Fitting a minibinder to an IS110-like transposase domain

A phenylalanine sits on a helix of the target, with a charged arginine as its immediate neighbor. Around the pair lie a histidine, a run of small residues and a second helical stretch bearing valine and isoleucine. This was the site for a 63-residue minibinder against a transposase IS110-like N-terminal domain-containing protein from Gammaproteobacteria. Every structure and outcome here was computed, and none was measured in an assay.

Target sequence: MKKSVVQNINVGVDVGKDCLDIHIRPLEEYLKVSNDKKGIGEALKRLRQLTVERIVIEATGRYEMAFVSACAKAALPFSVVNPVHVKRFAGAIGRKAKTDKLDAALIAHFSEVIQPALSTLKPENIQKMADAVARRNQLLEMQTREKNRLQIMQKLFNQV

Starting binder: DEFREQIASLLVKILKNADKFSDIQLDALFQALLSIAESGDPEEIEERIEDLSDLIDYIREQQ

Predicted structure:
């Protein structure tokens, strides 16, 4: 018969502009995927293979929305947490560093022992979030083109 | 040492609110407090006491 498996799988996600760093406790598994549809899909494929108790995602206000939306759509249990709380946790347990860099392993540990409340999104808000992410990415592409043009112009003006 | 009263105050804070924490959360809070009490660095202790106090408030606010 099936053996009983007790799993308290807790996932920490460190969100960057271009990448997601993902740590899975207690497995001590690490994933680094692109912060786009392809990379998020790869991450969710792995997370669906597990019985995940909680995925903690830091609320940066910029780069987490695509992953959050994907977790909500996949009905994965997630919690969007203000980074200050993870920093306070790090301090309380004595994980002080000269830089304030947080990592996915710390966030997964926070998820495991602090058990922050799960976030809930309604289906219509998931679509609104996905639309907002798409619009933000479009605007960022426009800004990059403008920056590149300004850099070219500046180089031309700096020629003697 | 000079932080003994503050550590005792945090222990009382945890115990007075214990009905609001899960067993896992309580274990984490007690382990953090013990780690602070065993630390030898006065500047580290002061900062960690503040961090733990704020963490307790955060967990309590989530119900």
């Amino acid at each position: 018969m099936k053996k009983s498996v007790v799993q308290n799988i807790n996932v920490g996600v460190d969100v960057g502009k271009d990448c997601l760093d993902i740590h899975i406790r207690p497995l001590e598994e690490y994933l680094k995927v692109s912060n786009d549809k392809k990379g998020i899909g790869e991450a969710l494929k792995r997370l669906r293979q597990l019985t995940v108790e909680r995925i903690v995602i830091e609320a940066t206000g910029r780069y987490e929305m695509a992953f959050v939306s994907a977790c909500a759509k996949a009905a994965l249990p997630f919690s969007v947490v203000n980074p200050v709380h993870v920093k306070r946790f790090a301090g309380a347990i004595g994980r002080k560093a000269k830089t304030d860099k947080l990592d996915a392993a710390l966030i997964a540990h926070f998820s495991e022992v602090i058990q922050p409340a799960l976030s809930t999104l309604k289906p219509e808000n998931i679509q609104k979030m996905a639309d907002a992410v798409a619009r933000r990415n479009q605007l960022l592409e426009m800004q990059t083109r403008e920056k590149n043009r300004l850099q070219i112009m500046q180089k031309l003006f700096n020629q003697v | 040492d000079e932080f003994r009263e503050q550590i005792a105050s945090l222990l009382v804070k945890i115990l007075k609110n214990a009905d609001k924490f899960s067993d896992i959360q309580l274990d984490a809070l007690f382990q953090a407090l013990l780690s602070i009490a065993e630390s030898g660095d006065p500047e580290e202790i002061e900062e960690r006491i503040e961090d733990l106090s704020d963490l307790i408030d955060y967990i309590r606010e989530q119900q």

The starting binder met the target mainly through its second and third helices. From helix 2, Ile24 and Ala28 rested against the target's Val113. Helix 3 placed Arg48, Asp51 and Asp54 along the target's stretch from Arg88 to Gly94, while Leu55, Tyr58 and Ile59 gathered around the target's Ile114. Each design below was built on the best one so far, called the current lead, and compared with it. All mutations are in the binder.

1. E44L/R48L/D54Y underperformed the starting binder in silico by a wide margin. The complex could not be modelled with confidence, leaving only the old contacts to reason from. On helix 3, Glu44 had no steady partner, but Arg48 had hydrogen-bonded to the backbone of the target's Gly91 and Ala92, and Asp54 had formed a salt bridge with the target's Arg88. A leucine side chain cannot donate hydrogen bonds and tyrosine normally has no negative charge, so either loss could have mattered.

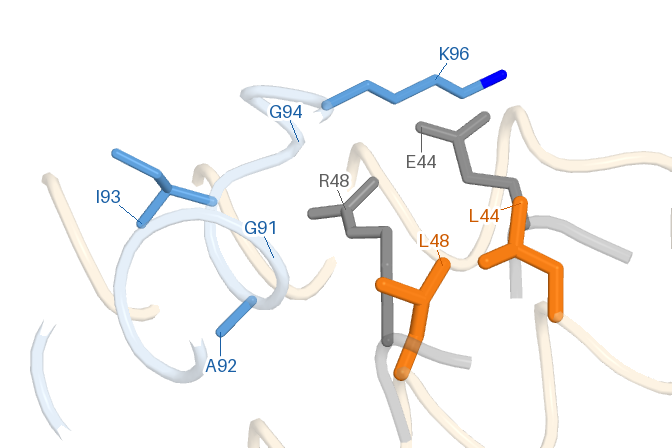
R48L and E44L near the target's Gly91, Ala92, Gly94 and Lys96, with old side chains in gray, new ones in orange and target residues in blue. In every panel, a dashed line is a polar contact in that particular model; the text goes by what most predictions agree on, which may be fewer bonds.

2. D51S was far inferior by the score, and its position on the target was uncertain. Asp51, on helix 3, had lain against the target's Arg88, Gly91 and Ala92. Serine is shorter and uncharged, and this interface may have been too marginal to spare the surface or the negative charge beside Arg88. The starting binder remained the current lead.

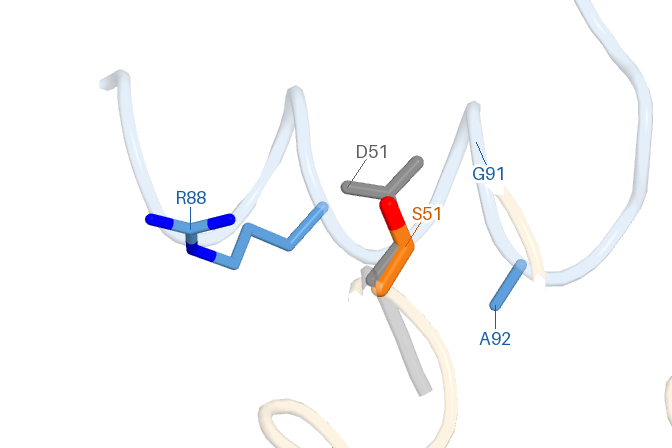
D51S beside the target's Arg88, Gly91 and Ala92.

3. With E47M, the design underperformed in silico. Neither glutamate nor methionine made steady contact with the target from this spot on helix 3. Elsewhere, the binder's Ser22 lost its hydrogen bond to the target's Gln115, while the binder's Gln25 gained one to the backbone of Val113. These distant shifts offered no clear explanation, and the mutation was dropped.

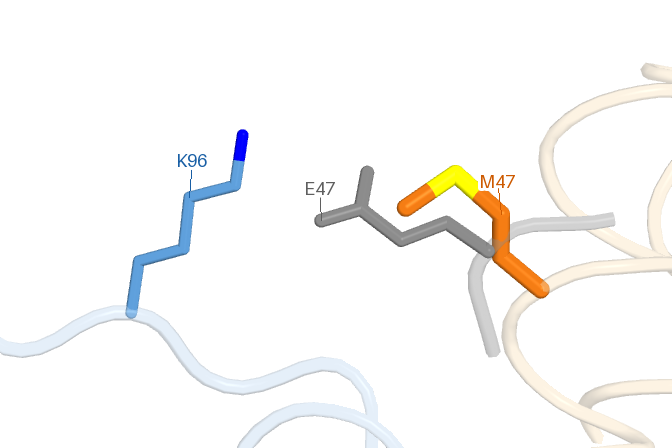
E47M with the target's Lys96.

4. Y58V proved greatly inferior by the score. No reliable arrangement of the two proteins emerged. Tyr58 had extended from helix 3 to touch the target's His85, Phe110 and Ile114 at once. Valine is also hydrophobic, but it is much smaller and less comfortable in a helix, and it probably could not cover the surface that the ring had spanned.

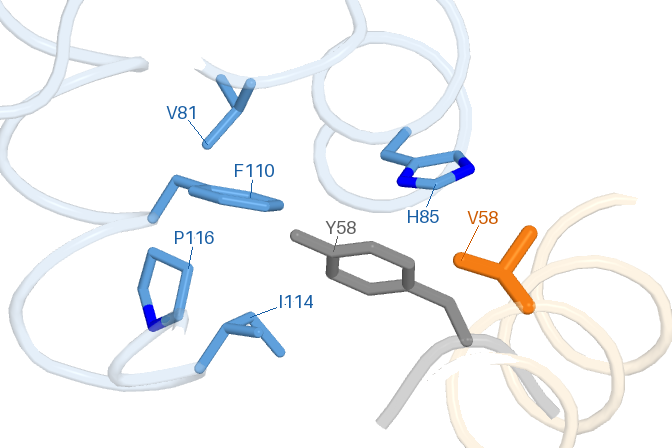
Y58V among the target's His85, Phe110, Ile114 and Pro116.

5. E44D/R48Q/L55F heavily underperformed the current lead in silico, again without a trustworthy model of the complex. Position 44 had offered no steady contact to lose. Glutamine at 48 can donate hydrogen bonds, but lacks the reach and charge that arginine had brought to the target's backbone. Leu55 had nestled against the target's Phe89 and Ile114, where a rigid ring might have been crowded. The three effects could not be separated.

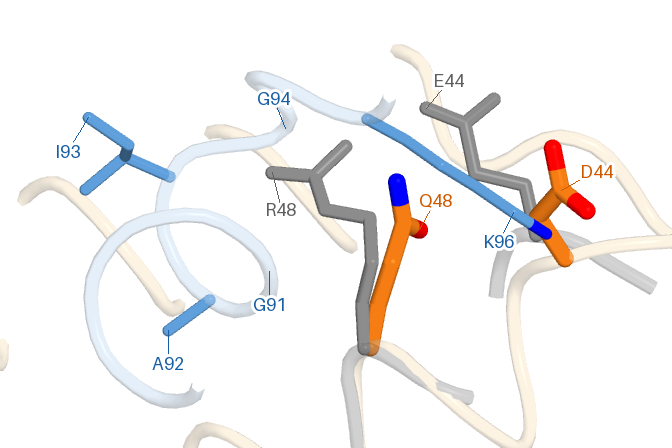
R48Q and E44D near the target's Gly91, Ala92, Gly94 and Lys96, with the variant laid onto the earlier design's pose.

6. R48G, on its own, was far inferior by the score. The binder could not be placed with any certainty. Glycine removed the whole side chain that had bonded to the target's Gly91 and Ala92 and leaned on Gly94. Backbone carbonyls near the end of a helix make good partners for arginine, so the loss of that anchor was a plausible cause, although glycine may also have loosened helix 3.

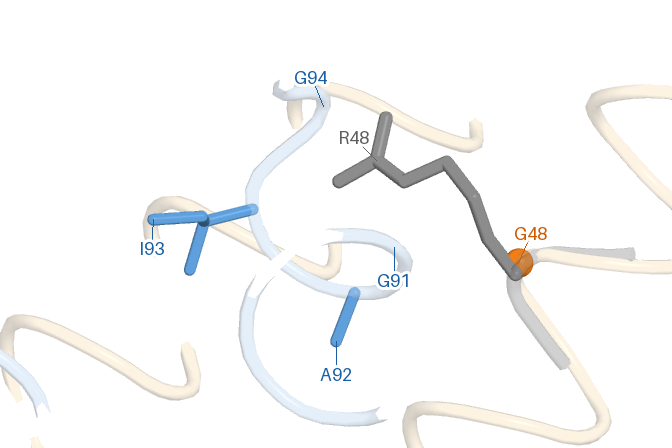
R48G next to the target's Gly91, Ala92, Ile93 and Gly94.

7. I24V/R48Y/D51E also underperformed badly in silico and gave no dependable bound structure. Valine shortened the helix 2 side chain that had touched the target's Val113, tyrosine replaced the flexible hydrogen-bond donor at 48, and glutamate lengthened the acid beside the target's Arg88. Losing Arg48 may have been enough, but the other two mutations were not tested alone. The current lead was still the starting binder.

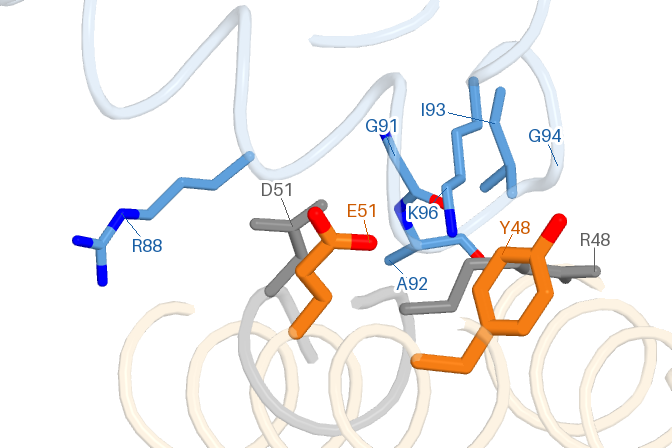
R48Y and D51E facing the target's Arg88, Gly91, Ala92 and Gly94.

8. V12E/I24R/A28F outperformed the starting binder in silico by a large margin and became the current lead. Ile24 and Ala28 had each touched only the target's Val113. Arg24 now reached a different patch, forming a salt bridge with the target's Glu53, hydrogen-bonding to the backbone of Glu112 and lying against Asn8 and Gln115. Phe28 settled among the target's Phe89, Ile93, Val113 and Ile114, a hydrophobic cluster that alanine's methyl group had left mostly unused. Position 12, on helix 1, had no steady contact before or after. Elsewhere, the binder's Gln62 added contact with Ala117, and Arg48 gave up its bond to Gly91. The broader helix 2 interface probably explained the gain, though no single mutation could take the credit.

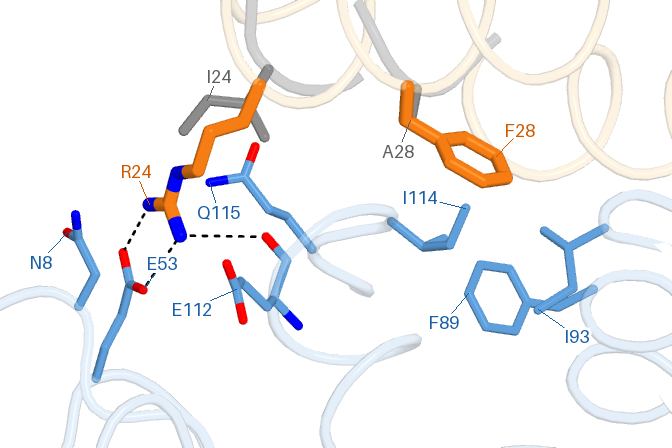
I24R and A28F with the target's Asn8, Glu53, Phe89, Ile93, Glu112, Ile114 and Gln115.

9. D51S, applied to the new lead, came out about level by the score. Serine kept the contacts with the target's Arg88, Gly91 and Ala92, but lost a salt bridge that Asp51 made with Arg88 in this background. The same mutation had been very costly in design 2. A likely reading is that the added contacts on helix 2 left the complex less dependent on this residue, a reminder that a mutation's effect depends on the rest of the interface. Asp51 stayed.

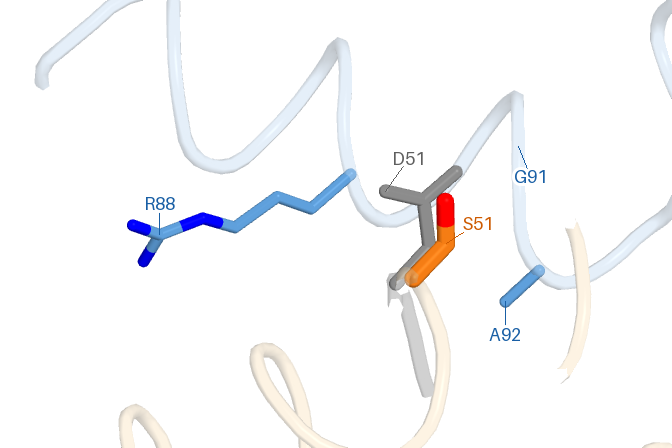
D51S against the target's Arg88, Gly91 and Ala92.

10. E44P/I59L/Q62M underperformed the current lead in silico. Leucine at 59 preserved the contact with the target's Ile114. Near the binder's C terminus, Gln62 had touched the target's Ala117 and hydrogen-bonded to its backbone, whereas methionine only rested on Pro116. Proline at 44 gave up a faint contact with the target's Gly94 and could have altered the start of helix 3. The missing hydrogen bond was one plausible cost, and none of the three was kept.

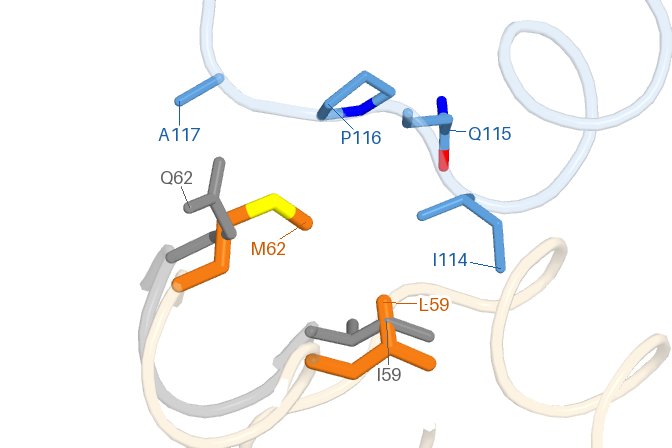
Q62M and I59L beside the target's Ile114, Gln115, Pro116 and Ala117.

11. By the score, F28Y/R48P/L55M was inferior to the current lead. Tyr28 retained all four hydrophobic partners of phenylalanine and added a hydrogen bond to the backbone of the target's Phe89. Met55, like the leucine before it, touched the target's Arg88, Phe89 and Ile114, and the binder's Gln25 and Ala32 picked up contacts. Pro48, however, merely grazed the target's Gly91 and Ala92, where arginine had bonded to Ala92 and lain along Gly94. Proline also tends to kink a helix, which made it the likeliest liability in this discarded set.

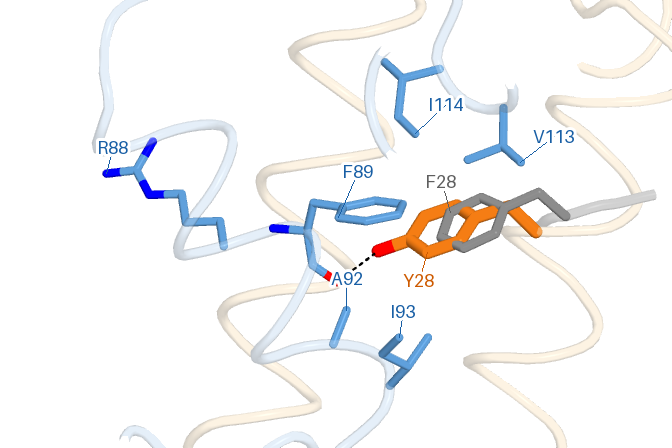
F28Y among the target's Phe89, Ile93, Val113 and Ile114.

12. L15K outperformed the current lead in silico and took its place. Position 15 lies on helix 1, and neither leucine nor lysine had a steady contact with the target, so the interface did not account for the result. Lysine may have suited the binder's own surface or charge balance better, but that is speculation.

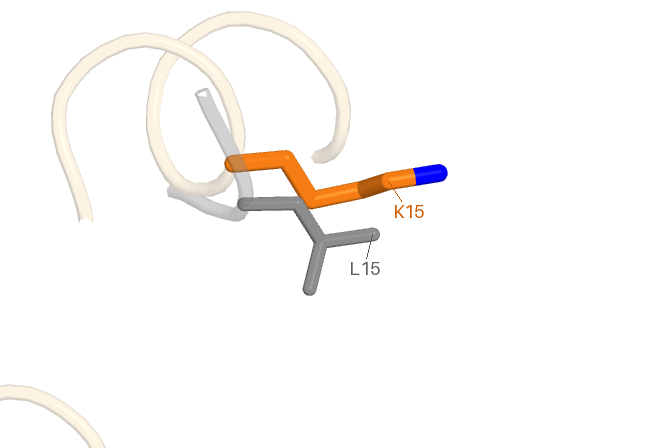
L15K, with no target residue close enough to be drawn.

13. R48K/L52I/L55V was inferior by the score and was set aside. Lysine kept the positive charge at 48, yet lost the hydrogen bond to the target's Ala92 and only brushed Gly91 and Gly94, suggesting that charge alone could not stand in for arginine. Ile52 still met the target's Ala92, while the shorter Val55 touched Arg88 and Phe89 but no longer reached Ile114. Helix 2 contacts shifted too. The binder's Arg24 traded its bonds to Glu53 and Glu112 for simple contact with Glu112 and Val113, Ser22 lost its bond to Gln115, and Gln25 gained one to Val113. The cost may have been spread across the interface.

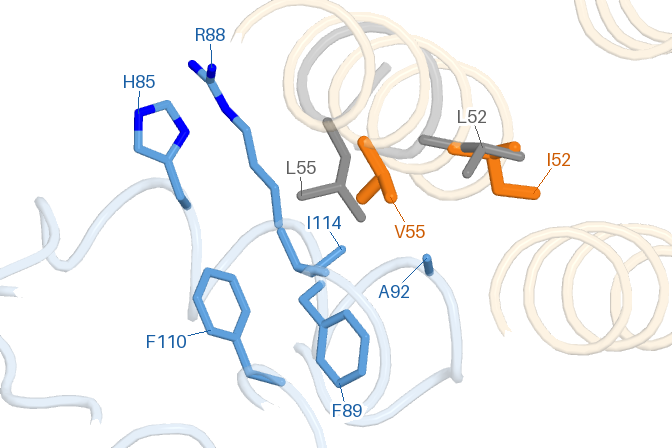
L55V and L52I near the target's Arg88, Phe89, Ala92 and Ile114.

14. R24Q/Q25L/I59N fell far behind, underperforming the current lead in silico. Gln24 lay against the target's Glu112 but made neither arginine's backbone hydrogen bond there nor its salt bridge with Glu53. Leu25 could not reproduce glutamine's bond to the backbone of the target's Ile114 and made only glancing contacts. Asn59 still touched Ile114, though with a polar group. The binder's Ser22, Phe28 and Asp51 each lost a contact as well. Stripping two neighboring polar anchors from helix 2 probably contributed to the drop.

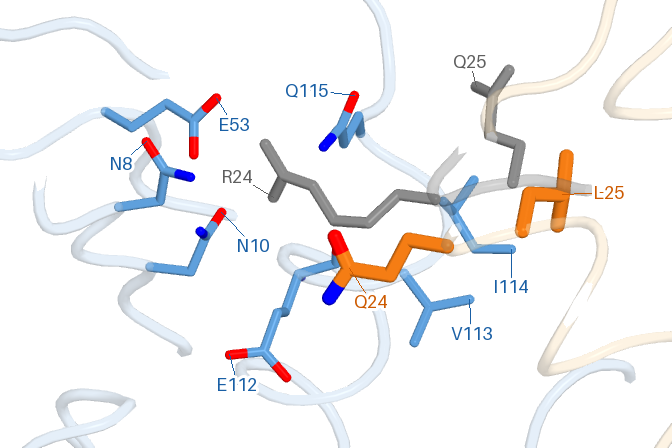
R24Q and Q25L by the target's Glu53, Glu112, Val113, Ile114 and Gln115.

15. R24N alone left the design far inferior by the score. Arginine had engaged the target's Glu53, Glu112 and Gln115, whereas asparagine held no steady contact at all. This single mutation showed how heavily the lead's predicted binding relied on Arg24. Together with the isoleucine and glutamine seen here earlier, it suggested that the patch called for length and positive charge, and that polarity was not enough.

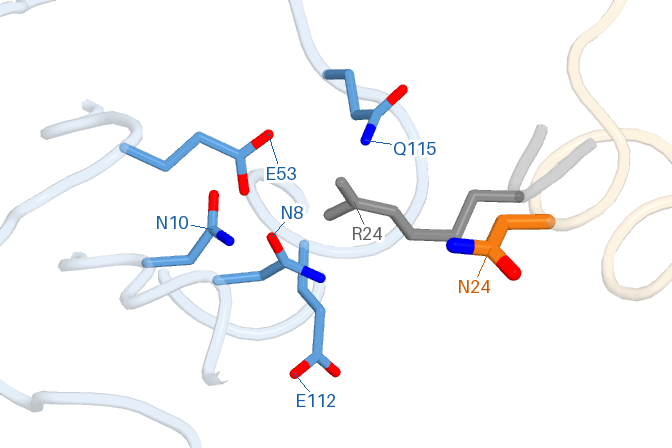
R24N with the target's Asn8, Glu53, Glu112 and Gln115.

16. L52D/D54V/L55Y underperformed severely in silico, and the complex could no longer be modelled reliably. Aspartate put a charge where Leu52 had met the methyl group of the target's Ala92. Valine removed Asp54's salt bridge with the target's Arg88. Tyrosine brought a bulky ring to the spot where Leu55 had fitted against the target's Phe89 and Ile114. Any of these helix 3 mutations could have been responsible, and the current lead stood.

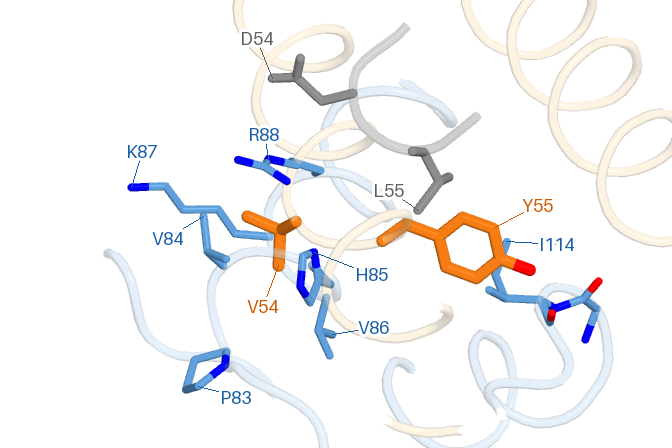
L55Y and D54V near the target's His85, Arg88, Val113 and Ile114, with the variant laid onto the earlier design's pose.

17. A32V/L55Q/R60L was superior by the score and became the current lead. Gln55 kept leucine's contacts with the target's Phe89 and Ile114 and added a hydrogen bond to the backbone of His85. Its slender chain apparently served the hydrophobic surface while its amide found a polar partner. Val32, on helix 2, lightly touched the target's Ile93 as well as Ala92, and position 60 had no steady contact either way. The binder's Arg24 gained a hydrogen bond to Asn8 and more contact with Glu112, Gln25 came to rest against Gln115, and Leu52 lost touch with Ala92. Gln55 offered the most direct explanation, but it was never tested alone.

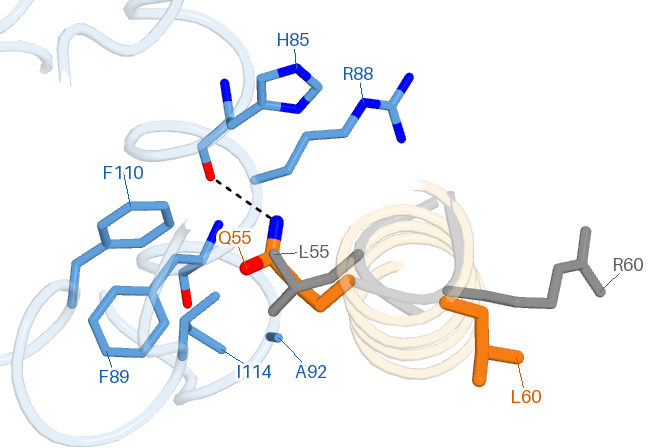
L55Q and R60L, shown with the target's His85, Arg88, Phe89 and Ile114.

Design 17 was the best overall, carrying V12E/L15K/I24R/A28F/A32V/L55Q/R60L. It far outperformed the starting binder in silico, and its interface was predicted with confidence.

Final binder: DEFREQIASLLEKIKKNADKFSDRQLDFLFQVLLSIAESGDPEEIEERIEDLSDQIDYILEQQ

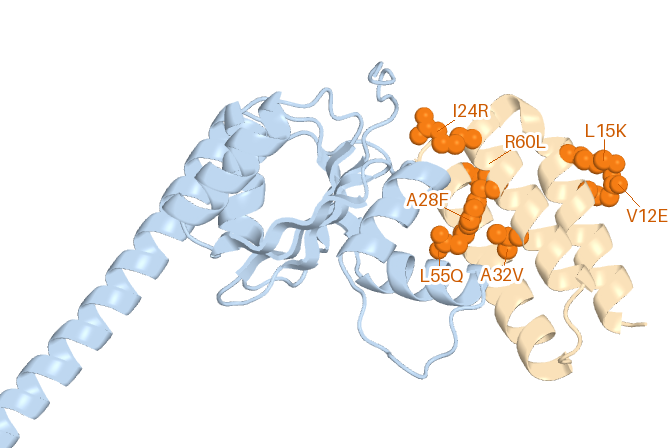
The whole final complex, with the target in pale blue, the binder in pale orange and the side chains that differ from the start as orange spheres.

For this target, the predictions favor a hydrophobic center held between two arginines. The center consists of an aromatic ring at binder position 28, against the target's Phe89, Ile93, Val113 and Ile114, and a large ring such as tyrosine at 58, across His85, Phe110 and Ile114, supported by Ile59. On one side, Arg24 reaches the target's Glu53 and the backbone of Glu112. On the other, Arg48 bonds to the backbone of Ala92. Every replacement of either arginine came in a design that scored lower, including single mutations at both positions.

The favored design also offers hydrogen-bonding side chains at 22, 25 and 62 to the target's stretch from Ile114 to Ala117, and acids at 51 and 54 to its Arg88, though the charge at 51 was dispensable in a better-scoring background. Position 55 appears to suit a medium-length side chain that reaches both Phe89 and Ile114, with glutamine adding a backbone hydrogen bond. The predictions argue most clearly against shortening the side chains at 24, 48 or 58. On weaker evidence from combined mutations, they also disfavor rings at 55, prolines in helix 3, and nonpolar replacements for the polar residues at 25, 54 and 62.